# Mutating a nanobody against a putative bacterial nucleotidyltransferase

The target was a putative bacterial nucleotidyltransferase, or possibly one domain of it: MLCMESLKLPEDYRQDVDTASALLKSEGCGAVYLFGSLVTGHLHKHSDIDIGISGLPEKKFFKVYAKLDDRLTKKVDLVDFDENKDFFALLNSLGEVVKIG

The starting nanobody, numbered sequentially along its chain, was: EVQLVESGGRLVRTGGSLRLSCAASGSTSSISFMGWFRQAPGKEREVVALILFSTRFTWHADFVKGRFTISRDNAKNTVYLQMNSLKPEDTAVYYCAASLLEPTFLYWGQGTQVTVSS

Modelled complex:
């Protein structure tokens, strides 16, 4: 899994992903990543959108998370990769993460 | 410090099911993720499934997708691996692992042997 353009997302998921990326960048994130079922291709009808971020001040994390929950139609799981560097490193070694912003 | 104790490994027939358990003790509030790895004789250790403690995110390797499910019991600090539709190629020592936020390295259990007979 190499880039956002190679992902075949259902339209409702793509719209939420685009909205999330734009919101997170506007809040000051240095990078935005997608992982989980949207990247692996194992999407289910109730799949969460798993998003990783870096470069966001820790103090803003929960406020930004709440904005995402309000704006998106799908359930989002937000992970701060600055606070979960070990997990981010493992996902990268597995090819299970895609930068989207 | 975290200590990990696996249990549940045994001999099962092809097509059988098995549930592995990993009990974590010690400084468990610092765990960022846990997972299951396996190592067959003469092969390198490989990741089977992961669970991130900050969310409900789980990950499964393609070779176990649809057959194995990782889960967590927060009340017991225990992580499980439900293994269904077992095949002879699943024969291995299964290791529980945990990564802490600080320091960033993996703690390993002693391993539990799973043997799938044809």
């Amino acid at each position: 899994m190499l880039c956002m353009e190679s992902l075949k997302l259902p339209e409702d998921y793509r719209q939420d992903v685009d909205t999330a990326s734009a919101l997170l960048k506007s809040e000051g994130c240095g990078a935005v990543y997608l992982f989980g079922s949207l990247v692996t291709g194992h999407l289910h009808k109730h799949s969460d959108i798993d998003i990783g971020i870096s470069g966001l001040p820790e103090k803003k994390f929960f406020k930004v998370y709440a904005k995402l929950d309000d704006r998106l139609t799908k359930k989002v799981d937000l992970v701060d990769f600055d606070e979960n560097k070990d997990f981010f490193a493992l996902l990268n070694s597995l090819g299970e993460v895609v930068k989207i912003g | 410090e975290v200590q990990l104790v696996e249990s549940g490994g045994r001999l099962v027939r092809t097509g059988g099911s098995l549930r592995l358990s990993c009990a974590a003790s010690g400084s468990t509030s610092s765990i960022s993720f846990m997972g299951w790895f396996r190592q067959a004789p003469g092969k390198e250790r490989e990741v089977v499934a992961l669970i991130l403690f900050s969310t409900r995110f789980t990950w499964h390797a393609d070779f176990v997708k649809g057959r194995f499910t990782i889960s967590r019991d927060n009340a017991k600090n225990t992580v499980y691996l439900q293994m269904n539709s077992l095949k002879p190629e699943d024969t291995a020592v299964y290791y529980c692992a945990a990564s802490l936020l600080e320091p960033t390295f993996l703690y390993w259990g002693q391993g539990t042997q799973v043997t799938v007979s044809s």

All structures, and whether each mutation raised or lowered binding, were computed predictions that no experiment checked.

## 1. E102G

E102, in the nanobody's CDR3, had no steady contact with the target. Replacing it with glycine gave a mutant that scored below the starting design, which remained the incumbent. The mutant could not be placed reliably on the target, and the contacts did not explain the loss.

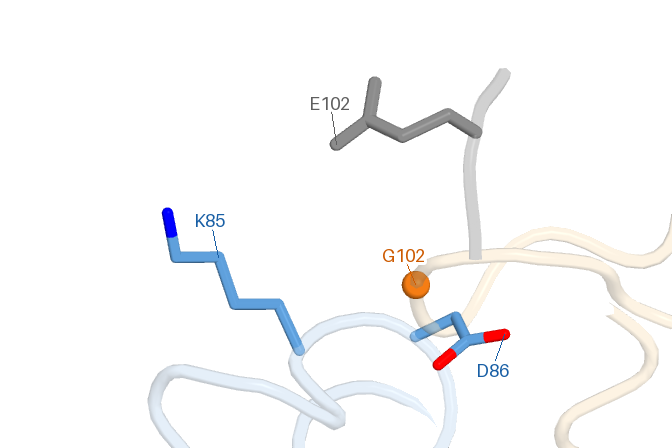
E102G laid onto the starting pose near target K85 and D86, with the old side chain in gray, the new one in orange and target residues in blue. The close-ups each come from a single predicted structure, whose polar contacts are dashed; only those that persist from model to model count as bonds in the text.

## 2. L52Y

L52 in CDR2 rested against the target's V79, on a strand, and F87, on a helix. Tyrosine here was expected to reduce affinity and was not kept. No dependable binding geometry emerged, possibly because a larger ring with a polar tip fitted poorly against these two nonpolar side chains.

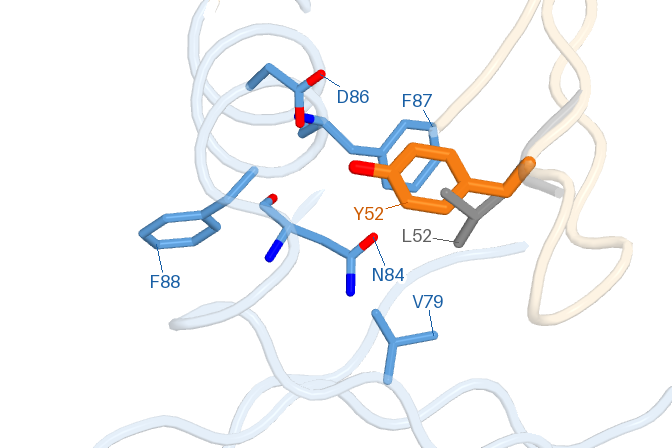
L52Y overlaid on the starting pose, with target V79, N84, D86, F87 and F88.

## 3. T55G

T55 in CDR2 only grazed the target's strand residues L78 and V79. With glycine in its place, the modelled interface deteriorated. The mutant's position on the target was uncertain. Threonine's branched side chain restricts the backbone, so removing it may have loosened the loop.

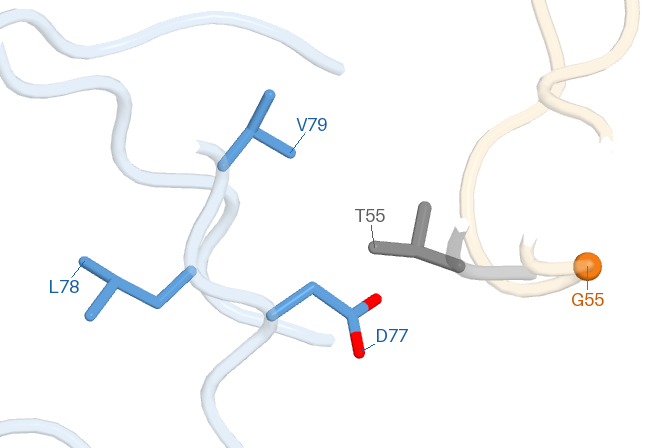
T55G superimposed on the starting pose beside target D77, L78 and V79.

## 4. T55L

The same threonine, in light contact with target L78 and V79, was changed to the larger, nonpolar leucine. This mutant scored below the incumbent and had no well-defined bound arrangement. Leucine lacks both threonine's hydroxyl and its branch next to the backbone, and either might have mattered more than added hydrophobic surface.

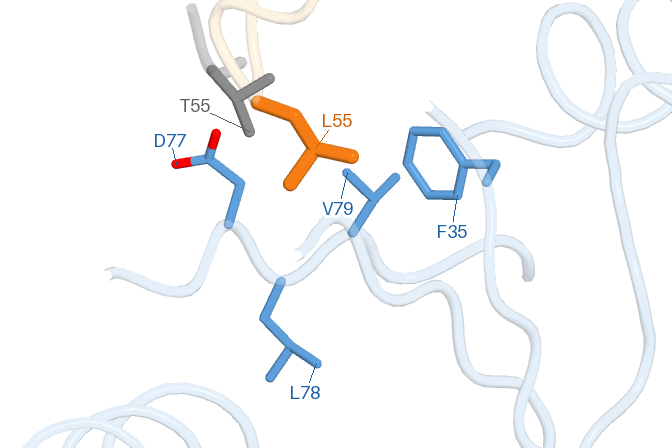
T55L laid onto the starting pose, with target F35, D77, L78 and V79.

## 5. F33G

The ring of F33 in CDR1 lay against D86, F87 and L90 on a target helix. Cutting it back to glycine was expected to reduce affinity. The resulting complex was too uncertain to interpret, but losing the ring probably left that helical surface uncovered.

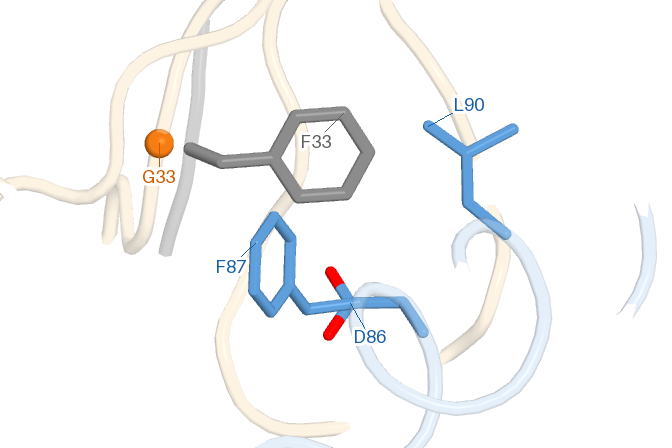
F33G overlaid on the starting pose against target D86, F87 and L90.

## 6. P103E

P103 in CDR3, which made no consistent contact with the target, was replaced by glutamate. The mutant scored far above the starting design and became the incumbent.

E103 itself only brushed target D86, but contacts shifted elsewhere. The nanobody's S32 switched its hydrogen bond from target D86 to N84, its F57 gained contact with target L91, and its W59 formed a hydrogen bond to target E96. Because proline constrains the backbone, its removal may have let CDR3 relax and the whole nanobody settle differently. Little pointed to a direct role for the new charge.

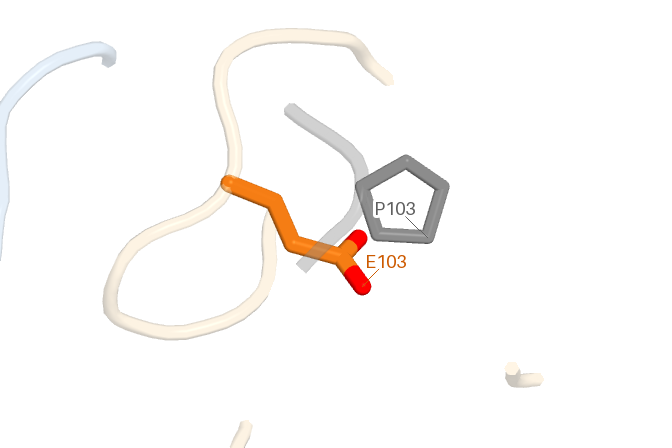
P103E in close-up, with no target residue near enough to be drawn.

## 7. T104R

In the new incumbent, T104 of CDR3 made glancing contact with target D86. Arginine at this position caused the modelled interface to deteriorate. R104 also just skimmed target D86 and formed no salt bridge, so the long, flexible side chain apparently brought a cost with no compensating interaction.

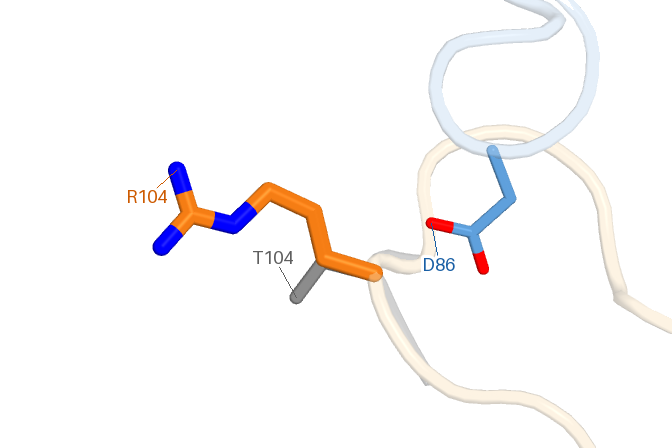
T104R beside target D86.

## 8. T55K

The nanobody's T55 now sat against target D77, an acidic strand residue. A lysine here scored far below the incumbent, and no reliable complex was obtained. Although its charge complemented the aspartate, lysine may have been too long, or unable to support the loop as threonine did.

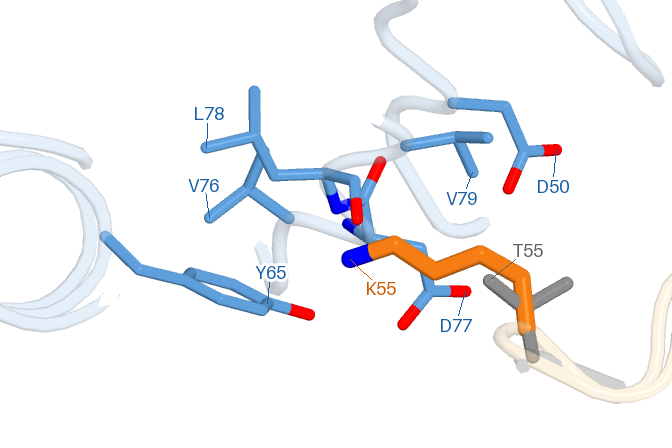
T55K laid onto the incumbent's pose, with target residues including D50, D77, L78 and V79.

## 9. S99G

S99 in CDR3 touched target D86 and formed a hydrogen bond with it. Mutation to glycine was expected to reduce affinity sharply. The mutant had no clear placement on the target. A serine hydroxyl is a good partner for a carboxylate, and its loss, perhaps along with added loop flexibility, was a plausible cause.

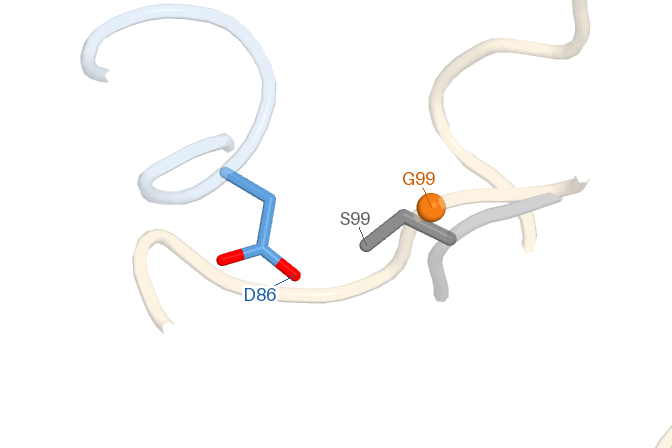
S99G superimposed on the incumbent's pose next to target D86.

## 10. S32D

S32 in CDR1 was hydrogen-bonded to N84 in a target loop. When it became aspartate, the modelled interface deteriorated severely, leaving no trustworthy bound structure. A negative charge may have been unwelcome so near the target's acidic E83 and D86, and the extra bulk could also have interfered.

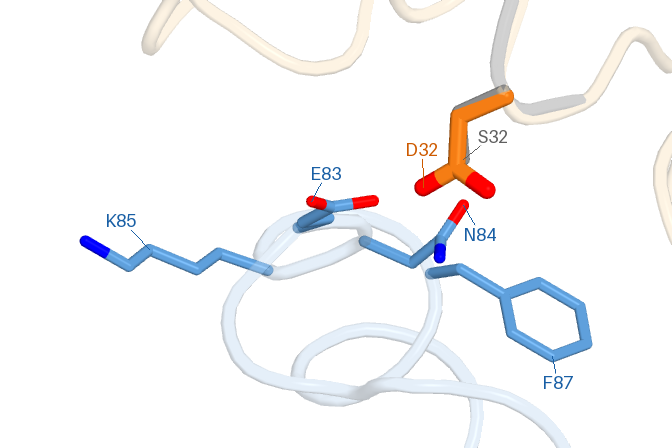
S32D overlaid on the incumbent's pose, with target E83, N84, K85 and F87.

## 11. S32N

Asparagine, neutral and about the size of aspartate, next replaced the serine that bonded to target N84. It scored far below the incumbent, with its binding geometry unresolved. Charge alone therefore could not account for both results at nanobody position 32. More likely, the site needed serine's small size or the exact reach of its hydroxyl.

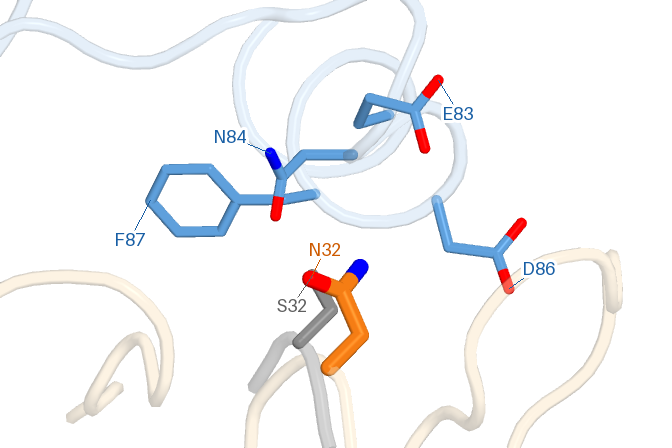
S32N among target E83, N84, D86 and F87.

## 12. L52F

L52 of CDR2, still nestled against target V79 and F87, was changed to phenylalanine. The mutation was expected to reduce affinity greatly, and the nanobody could not be positioned with confidence. Since tyrosine had also lost here, the shared aromatic bulk was a likelier problem than tyrosine's hydroxyl.

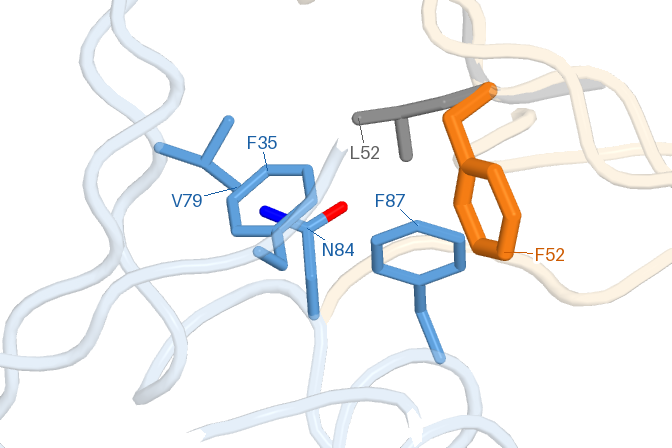
L52F laid onto the incumbent's pose, with target F35, V79, N84 and F87.

## 13. F57I

F57 in CDR2 contacted the target's loop residues F35 and G36, as well as its F87 and L91. With isoleucine substituted, the mutant scored far below the incumbent. Its contacts could not be assigned reliably. Isoleucine is hydrophobic too, but its shorter, branched shape probably could not span the patch covered by the flat ring.

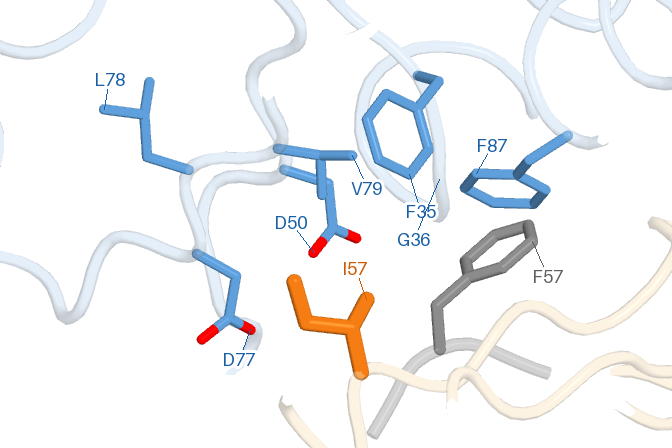
F57I with target residues including F35, G36, D50 and F87.

## 14. E102G

With P103E in place, E102 of CDR3 shared a backbone-to-backbone hydrogen bond with target E83, and their negative charges lay close together. Glycine was tried again in this setting. The mutant scored above the incumbent and replaced it.

G102 kept the backbone bond, which needs no side chain. Elsewhere, nanobody T104 gained contact with target K85, while framework residue K65 lost its contact with target H42. Relief of charge repulsion was the likely benefit. That would also fit the loss in mutant 1, where the glutamate had no steady target contact and so little repulsion to relieve. The effect of a mutation can reverse once a neighbouring residue changes.

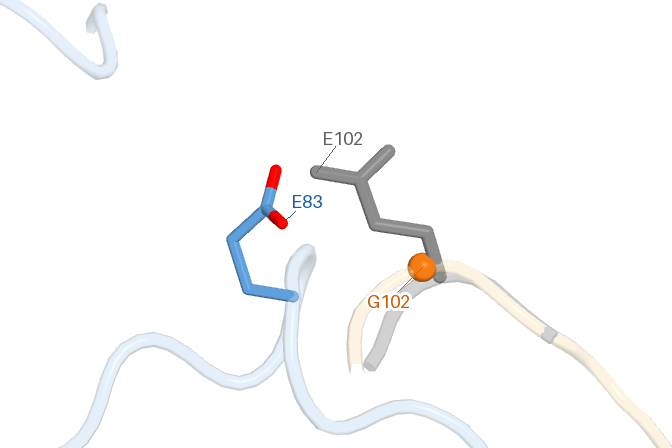
E102G next to target E83.

## 15. L50I

L50 in CDR2 leaned on L90 of the target helix. On exchange for its isomer isoleucine, the modelled interface deteriorated markedly, and no convincing bound arrangement remained. Size and hydrophobicity were nearly unchanged, which suggested that moving the branch closer to the backbone spoiled a close fit.

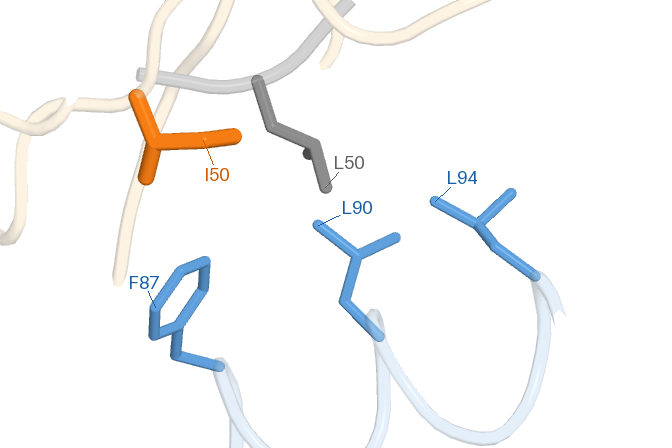
L50I facing target F87, L90 and L94.

## 16. T55A

The nanobody's T55, still against target D77, was shortened to alanine. This mutant scored far below the incumbent. A55 preserved the contact with target D77, so the contacts did not explain the drop. With glycine, leucine and lysine also disfavored, threonine's hydroxyl and branched shape may have been helping to organize CDR2.

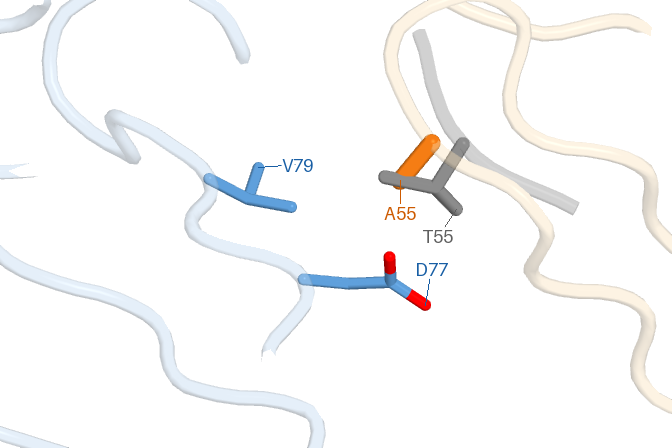
T55A beside target D77 and V79.

## 17. W59R

W59 in CDR2 lay against target L94 and E96 and was hydrogen-bonded to the latter. Arginine here was expected to enhance affinity, and the mutation joined P103E and E102G in the incumbent.

R59 formed a salt bridge with target E96 and gave up the contact with target L94. Pairing a positive side chain with this loop glutamate appeared to be worth more than the nonpolar contact that tryptophan had supplied.

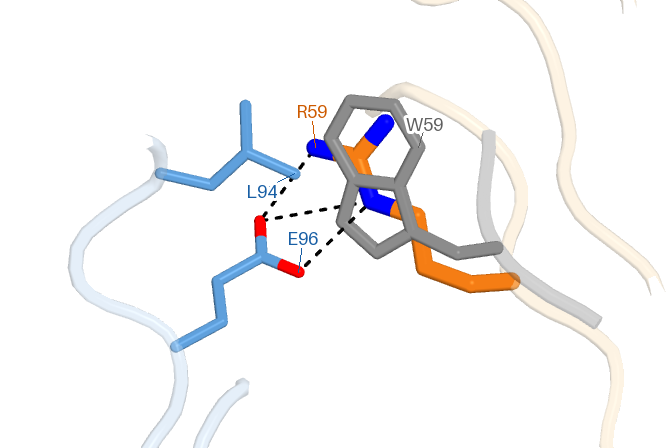
W59R with target L94 and E96.

## 18. G102R

G102 of CDR3 held target E83 through a backbone hydrogen bond alone. An arginine in its place scored about level with the incumbent, so glycine stayed. R102 retained the bond, rested against target E83 and formed a salt bridge with it. The cost of ordering a long side chain and stripping away its water may have cancelled these gains. Removing the negative charge seemed to matter more than adding a positive one.

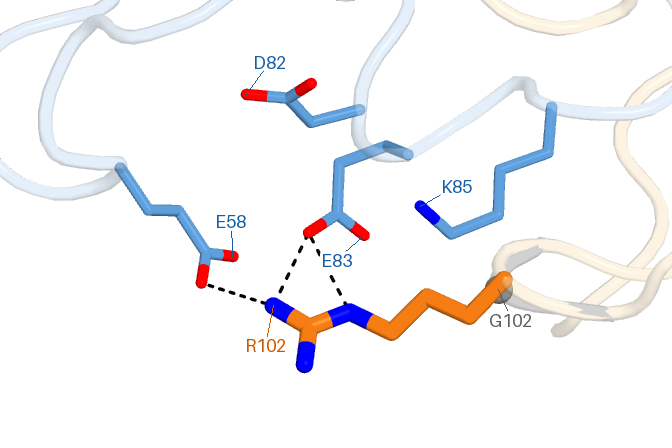
G102R with target E58, D82, E83 and K85.

## 19. T104S

T104 in CDR3, in contact with target K85, lost a methyl group through mutation to serine. Predicted affinity was essentially unchanged, and the incumbent kept threonine. S104 made only faint contact with target K85 and D86, suggesting that the methyl group had contributed little.

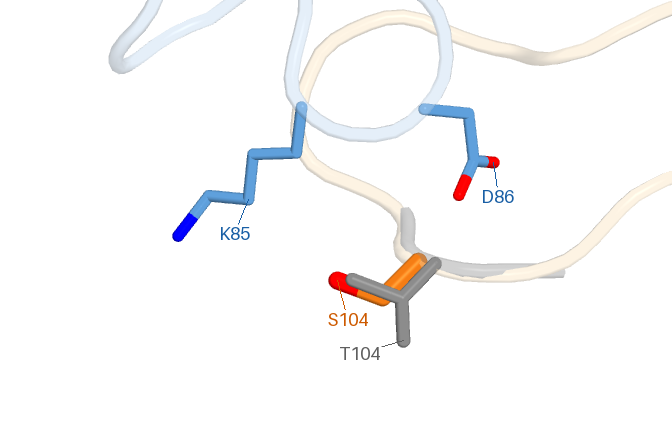
T104S near target K85 and D86.

## The best design and what the target favored

The best design carried W59R, E102G and P103E. It scored far above the starting nanobody, and its interface was predicted with confidence.

Its sequence was: EVQLVESGGRLVRTGGSLRLSCAASGSTSSISFMGWFRQAPGKEREVVALILFSTRFTRHADFVKGRFTISRDNAKNTVYLQMNSLKPEDTAVYYCAASLLGETFLYWGQGTQVTVSS

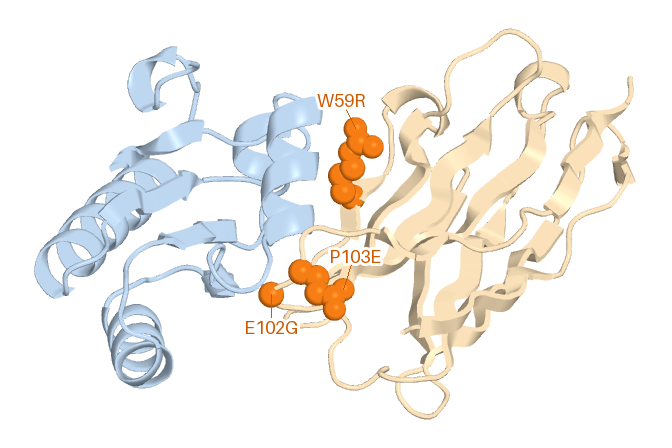
The whole final complex, with the target in pale blue, the nanobody in pale orange and the side chains that differ from the start as orange spheres.

The predictions favored a closely fitted hydrophobic core around the target's F35, V79, F87 and L90. On the nanobody, this meant phenylalanines at 33 and 57 and leucines at 50 and 52. Even conservative exchanges at 50, 52 and 57 were strongly disfavored.

Around that core, the models preferred small hydroxyl-bearing residues on the nanobody: S32 for target N84, S99 for target D86 and T55 against target D77. They also favored arginine at 59, paired with target E96. In CDR3, glutamate did far better than proline at 103. Once that change was made, position 102 bonded to target E83 through its backbone and accepted glycine or arginine, while 104 accepted threonine or serine.

The predictions argued against aromatic rings at nanobody position 52, larger residues at 32, glycine at 33 or 99, and a negative charge close to target E83. They also gave no general reward for positive charge near the target's acidic residues: it helped at nanobody position 59, made no clear difference at 102, and hurt at 55 and 104.